# Nanobody replacements against a Blastococcus CBS protein

The target is a putative CBS (cystathionine beta-synthase) protein from Blastococcus: MRVSDVMTADPTCCSPETTVREAAELMADNDCGCLPVVDEDRHVVGVVTDRDITCRCVAQGKDPETPVAEVMTSQASCCGPDDDVDEVARILSDSKIRRVPVVDAGGCCVGMVAQADLARTDQQQAGDVVGEVSEGTDSPSRA

The starting binder is a nanobody of 113 residues: QVQLQESGGGLVQPGGSLRLSCAASGTISFSNILGWYRQAPGKERELVASIFFLGSTYYAESVEGRFTISRDNVKNTLYLQMNSLKPEDTAMYYCRDILTNSWGQGTQVTVSS

Backbone model:
């Protein structure tokens, strides 16, 4: 099974100049907690999560007009649409990363995948992680 | 980030083979996507092959079946095995860390009889 079979295709993205307020609005409008951050060429440069906003903006006293570039996870881990689901799930579990952008051969964003989605399709670590992470619940990603 | 170095280029006859290597050094780890690009004289630089951290690959149609990209994540090394080389494969070949947009300086591959 490949990542493209289970990923969220064509996710809503933002730019490094997108403000935290705008990113939060996109998350609310799309019922998600993580947005890929892309440049003008749609090349992935990071991810921003609701946890990033909470911990790196709100908790630090920064205002909502702060650009996401200041609070995002830069150089986020990514995977390919043809990557094997079991291998991605194992590597994300070992690295404690819960979500990653899916990028094409040139680095442009084509999807998002959560560890919980990978684990449920594979069942390989159902007793280890899936019980702790609610399906469909956004989690911080780490680079 | 400018610590990518290619090697393995050279002159080869049609039908021959070459293996290119690209090393990253220091504290910089390769990102999740690496690629080989090439640029022939008078042409734009083009993606030849790319490989993800977990091993999935992409190949340009012109090289599929003849070239094999691979990576060693422990050694931080990227490889391109080029078989059945043709004169049209003559180009400067560049290693790129795609997500960080970091390039090597290139290694020349020349295929001529």

All structures and binding effects described here come from computation, and none has been measured. Residues are numbered sequentially along each chain, without an antibody numbering scheme.

The site consists mostly of target loops. One stretch runs from Q75 through C78, C79 and G80 to the acidic D82 and D83, and a helix then contributes E87, V88 and I91. Nearby, the strand residue V103 leads into a loop spanning D104 to G107. The nanobody meets this surface with its binding loops, CDR1, CDR2 and CDR3, and with framework residue L47. Each round modifies the best design so far, called the incumbent.

## Round 1: L34P and N101G

With L34P and N101G, the nanobody is predicted to bind far more weakly, and the starting design stays. Neither L34 in CDR1 nor N101 in CDR3 touches the target consistently, so contacts do not explain why the variant has no reliable bound position. Proline removes a backbone hydrogen-bond donor and glycine adds flexibility, so either might disturb the binder's own shape.

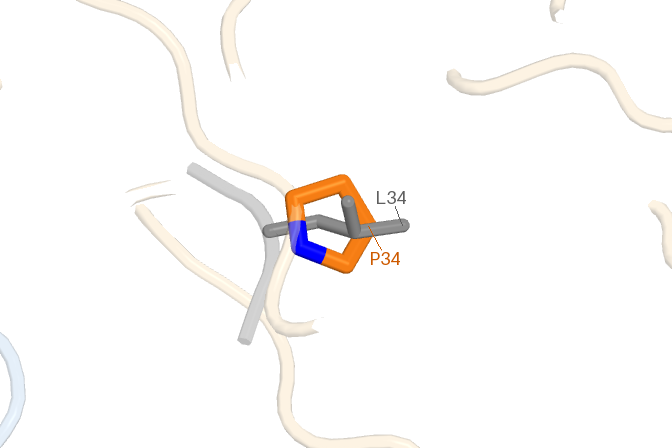
L34P is shown with no target residue near enough to draw, in the close-up colours of gray for the old side chain, orange for the new and blue for the target. Throughout, dashed lines are the polar contacts of just the one model drawn; the text follows the consensus of the predictions, so the two can differ.

## Round 2: N32D

N32D is predicted to improve binding and joins the incumbent. In CDR1, N32 rests against target S77 and C78 and hydrogen-bonds to the C78 backbone. D32 keeps that bond without the packing. Elsewhere, binder S50 settles against target A105, while binder F53 loses its contact with target I91. Aspartate is a good acceptor for a backbone NH, which may account for the gain.

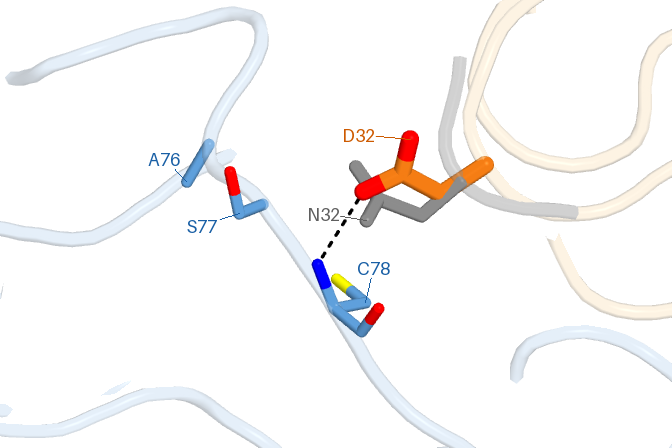
N32D is shown beside target A76, S77 and C78.

## Round 3: F52T, S56N, I98H and T100L

Predicted affinity decreases sharply with F52T, S56N, I98H and T100L, and none is kept. In the incumbent's CDR2, F52 lies against target C79, G80 and V103, and binder S56 hydrogen-bonds to target D83. In CDR3, I98 meets target G106 and T100 grazes target Q75. The variant cannot be placed with confidence. Losing the aromatic ring is a plausible cause, but no replacement is tested alone.

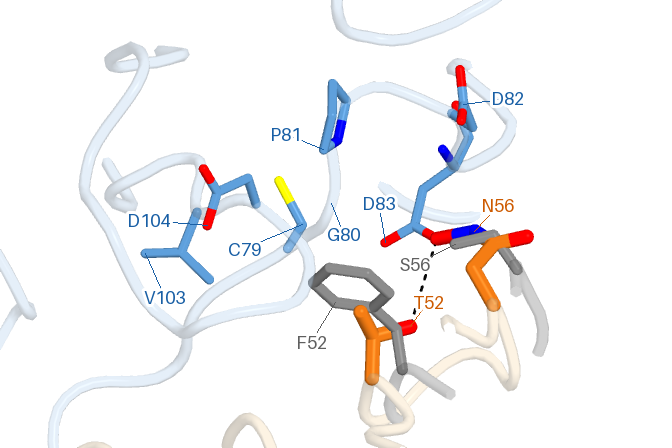
F52T and S56N appear with target C79 to D83, V103 and D104.

## Round 4: F52L and T100N

Together, F52L and T100N are predicted to be strongly deleterious, so the incumbent stands. No dependable complex emerges. Leucine is hydrophobic, but it lacks the broad, flat face that phenylalanine offers to target C79, G80 and V103. Since binder T100 only brushes the target, position 52 is the likelier cause.

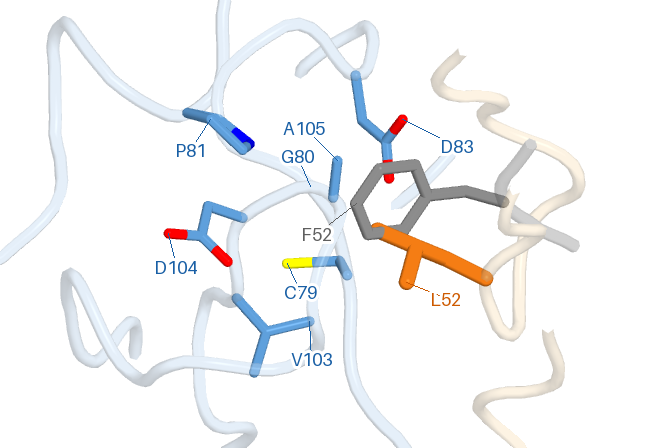
F52L is drawn among target residues including C79, G80 and V103.

## Round 5: S50M, F52D, L54I and I98Y

The set S50M, F52D, L54I and I98Y is predicted to impair binding severely and is discarded. Beforehand, binder S50 hydrogen-bonds to the backbone of target A105, and binder L54 nestles against target D83, E87, V88 and I91. Afterwards, the binding mode is uncertain. Methionine lacks serine's hydroxyl, aspartate brings charge to a largely nonpolar patch, isoleucine branches differently, and tyrosine adds bulk near target G106. Any of these could contribute.

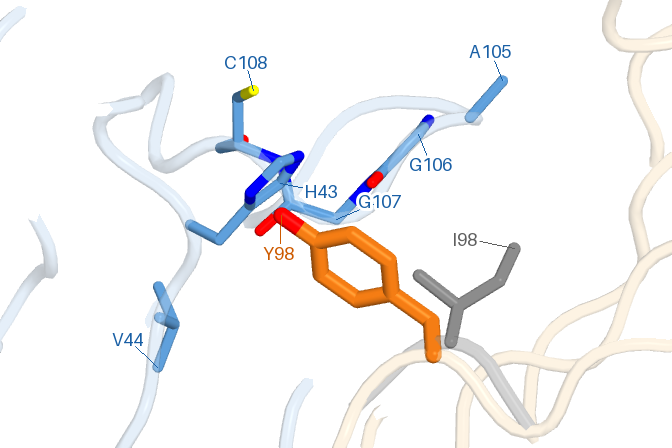
I98Y is overlaid on the earlier design's pose, near target V44 and A105 to C108.

## Round 6: F52E and L99V

A variant carrying F52E and L99V is predicted to bind much more weakly and is dropped. Its position on the target is unresolved. Glutamate would probably have to shed water to occupy the site of binder F52, with no positive partner to repay the cost. In CDR3, valine may be too short to reach target C78 as L99 does.

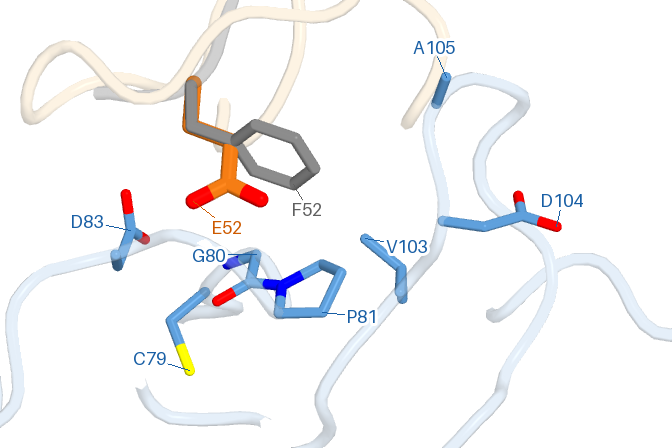
F52E is superimposed on the earlier design's pose, beside target C79, G80 and V103.

## Round 7: I33S, L54F, S56M and I98L

Combining I33S, L54F, S56M and I98L greatly decreases predicted affinity, leaving the incumbent unchanged. Binder F52 is retained, yet no convincing complex forms in the model, so the ring alone appears insufficient. Serine offers target A105 less nonpolar surface than binder I33 does, phenylalanine may crowd the target helix, and methionine cannot reproduce the hydroxyl bond to target D83. These effects cannot be separated from that of reshaping binder residue 98 beside target G106.

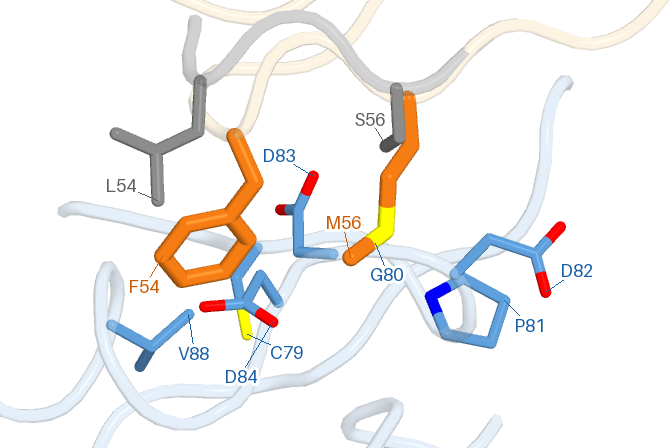
L54F and S56M are laid onto the earlier design's pose, with target C79 to D84 and V88.

## Round 8: L54G and S56R

L54G with S56R is predicted to be highly deleterious, and neither goes forward. Glycine removes the side chain that fits against the target helix. Arginine might seem a natural partner for target D82 and D83, but it is much longer than the serine already bonded to D83. With no trustworthy bound structure, it remains unclear whether arginine fits poorly or simply cannot offset the missing leucine.

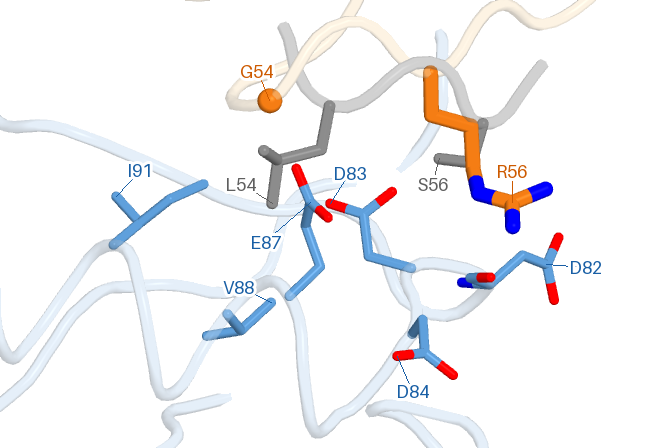
S56R and L54G are shown with target D82 to D84, E87, V88 and I91.

## Round 9: S29G and I33L

Predicted affinity increases with S29G and I33L, and both CDR1 replacements are carried forward. Binder position 29 has no stable target contact before or after. Binder I33 sits against target A105, whereas L33 only skims target V103 to G107, and binder S50 loses its packing on A105. The contacts do not explain the gain, which might instead reflect the shape of the binder's loop.

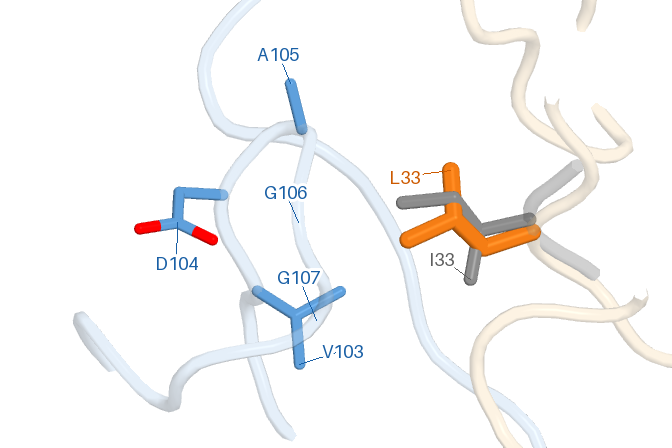
I33L appears alongside target V103 to G107.

## Round 10: F52Q

On its own, F52Q is predicted to impair binding, so phenylalanine stays. Glutamine still touches target G80 and adds a hydrogen bond to the backbone of target V103, while binder S50 regains its packing on target A105. However, the ring's packing against target C79 and V103 is gone. This isolated replacement suggests that covering the patch is worth more than a new polar bond.

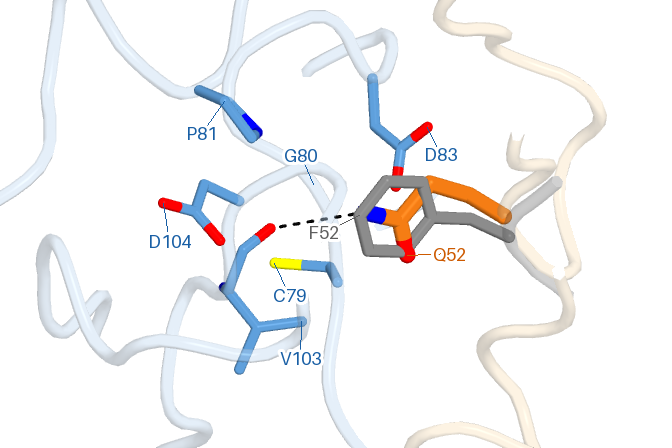
F52Q is pictured with nearby target residues, including C79, G80 and V103.

## Round 11: I28G, F53R, S56T and T57A

The combination of I28G, F53R, S56T and T57A is predicted to bind more tightly and becomes the incumbent. In CDR2, R53 reaches target I91, which F53 had ceased to touch steadily; arginine's long aliphatic stem can serve as a nonpolar surface. Binder T56 preserves the hydrogen bond to target D83 but gives up packing on D82. Binder position 57 has no steady contact in either form.

In CDR1, G28 loses the faint contact of I28 with target Q75. Meanwhile, binder S31 comes to rest on target A76, and binder D32 gains packing on target S77 and a backbone-to-backbone hydrogen bond with A76. A closer fit of CDR1 may underlie the gain, though no single replacement can take the credit.

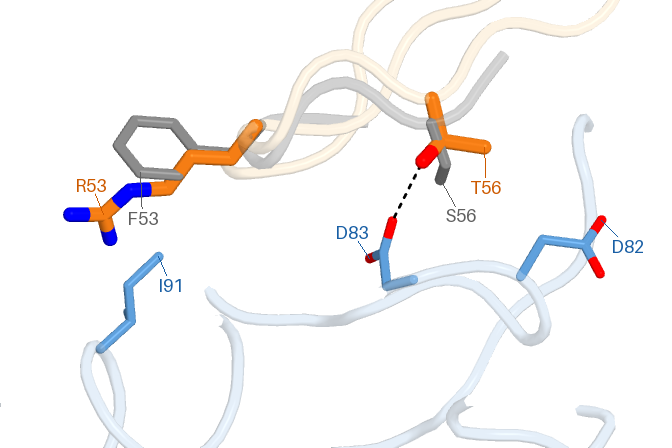
S56T and F53R are drawn with target D82, D83 and I91.

## Round 12: S50Y and F52W

S50Y and F52W bring a large decrease in predicted affinity and are not retained. In the incumbent, the small S50 bonds to the backbone of target A105, and F52 covers target C78, C79, G80 and V103. Both replacements add bulk, and the variant finds no reliable placement. Crowding at either position is a reasonable inference.

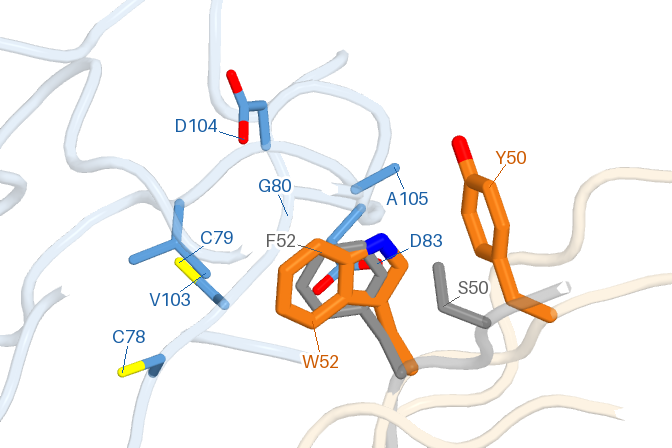
F52W and S50Y appear with target C78 to G80, D83 and V103 to A105.

## Round 13: Y58S and L99E

The pair Y58S and L99E is predicted to impair binding greatly, and the incumbent holds. In CDR2, Y58 hydrogen-bonds to target D82 and leans on A105, whereas serine merely grazes A105. Binder L99 lies along target A76 to C78, and glutamate trades that packing for a hydrogen bond to the A76 backbone.

The new CDR1 contacts with target A76 also disappear, as does the contact of binder F52 with target C78. Added packing by binder S50 and T100, on target A105 and Q75 respectively, apparently cannot compensate.

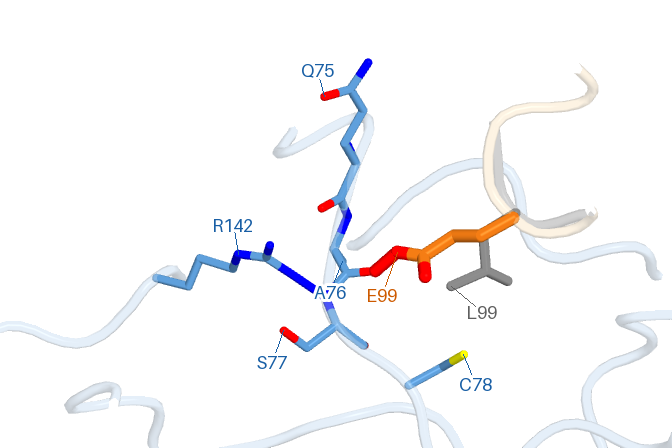
L99E is shown near target Q75 to C78 and R142.

## Round 14: D32Y and S50K

With D32Y and S50K, the design is predicted to bind far more weakly and is set aside. Both original residues are small and bond to target backbone, D32 at A76 and C78 and S50 at A105. Tyrosine and lysine may prevent such a close approach, although the variant's binding mode is too uncertain to confirm this.

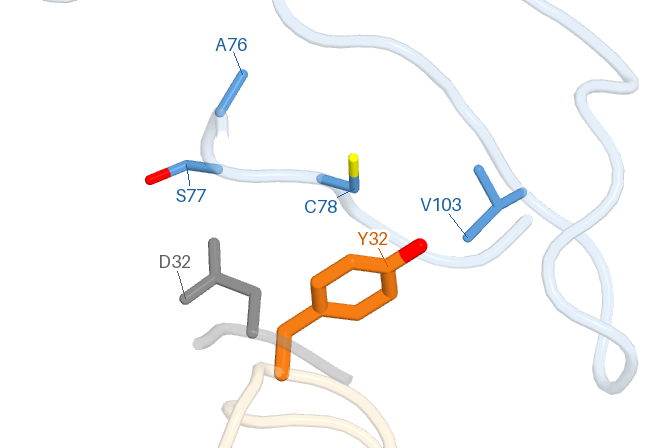
D32Y is drawn beside target A76, S77, C78 and V103.

## Round 15: F52P

The single replacement F52P is predicted to be strongly deleterious and is rejected. No credible bound arrangement remains. Proline probably cannot span target C78 to G80 and V103 as phenylalanine does, and its constrained backbone may also distort CDR2.

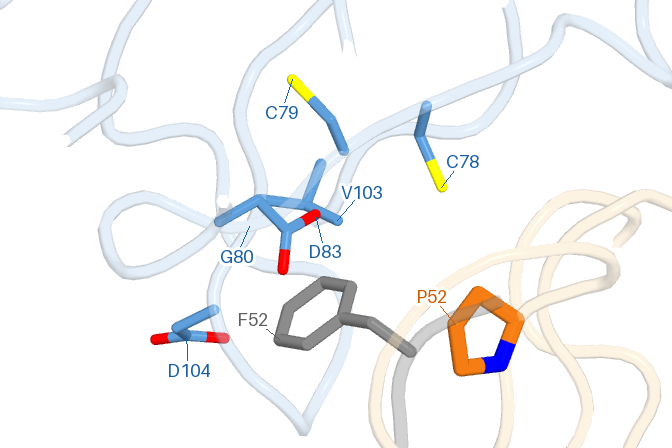
F52P appears with target C78 to G80, D83, V103 and D104.

## Round 16: D32L, L54F, T56Y and Y58F

Predicted affinity decreases steeply with D32L, L54F, T56Y and Y58F, so the incumbent remains. The variant's contacts cannot be assigned reliably. Leucine lacks the carboxylate suited to the backbone of target C78, and binder F58 lacks the hydroxyl for target D82. The larger rings at binder positions 54 and 56 may also fit poorly around target D83 and the helix.

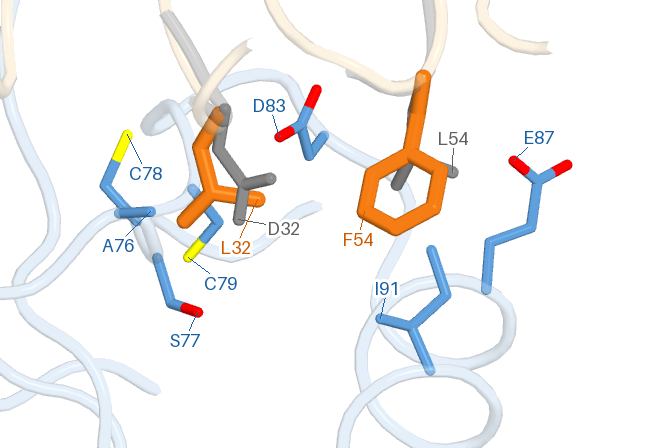
L54F and D32L are overlaid on the earlier design's pose, with target A76 to C79, D83, E87 and I91.

## Round 17: L33V

The L33V variant is predicted to bind more weakly, so leucine is kept. Binder L33 lightly touches target C78 and V103 to G107, while the shorter valine brushes only V103 to A105. Binder I98 gains packing on target G106, but binder S31 loses its packing on target A76, and D32 loses its bond to A76 and its packing on S77. Leucine may therefore help mainly by positioning its CDR1 neighbours.

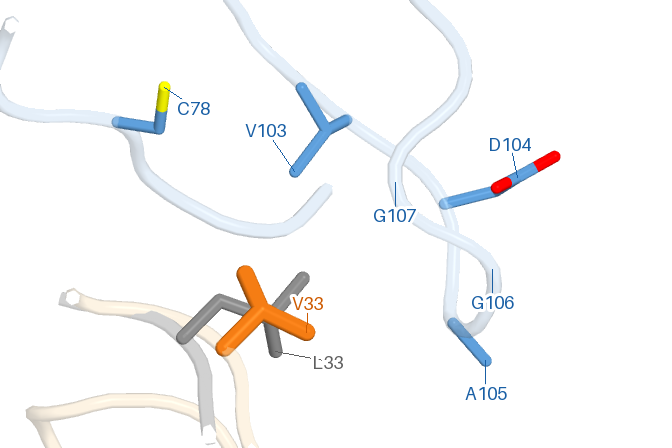
L33V is shown with target C78 and V103 to G107.

## The final design

The best design is the one from round 11, which carries I28G, S29G, N32D, I33L, F53R, S56T and T57A. It is predicted to bind far more tightly than the starting nanobody, and its interface is modelled with confidence.

Final sequence: QVQLQESGGGLVQPGGSLRLSCAASGTGGFSDLLGWYRQAPGKERELVASIFRLGTAYYAESVEGRFTISRDNVKNTLYLQMNSLKPEDTAMYYCRDILTNSWGQGTQVTVSS

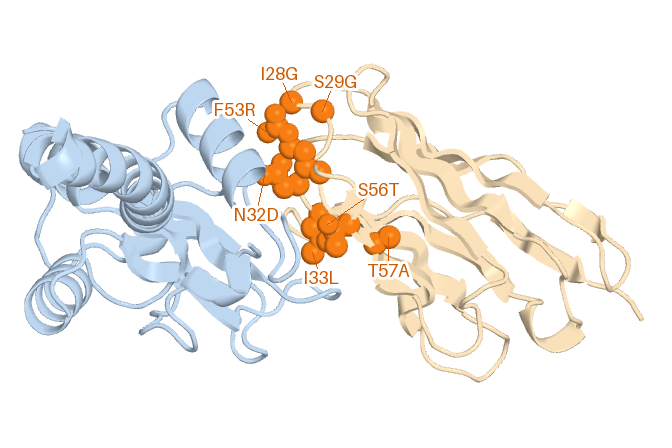
The whole final complex shows the target in pale blue and the binder in pale orange, with side chains that differ from the start as orange spheres.

## What this target wants from a binder

The predictions favor phenylalanine at binder position 52, covering target C78 to G80 and V103. Every variant that replaces it has lower predicted affinity, although only glutamine and proline are tested alone. Around it, the favored design places L54 and R53 against the target helix, L99 along target A76 to C78, and L47 on target A105. Leucine is preferred to valine at binder position 33.

The predictions also favor compact polar residues where the chains approach closely: binder D32 at the backbone of target A76 and C78, S50 at the backbone of target A105, and serine or threonine at position 56 for target D83. Binder Y58 supplies both a hydroxyl for target D82 and a ring for target A105.

They argue against bulky residues at binder positions 32, 50 and 56, against trading nonpolar packing for a hydrogen bond at 52 or 99, and against stripping or enlarging the side chain at 54. Most of these cautions rest on combined replacements, so they are less certain than the preference at position 52.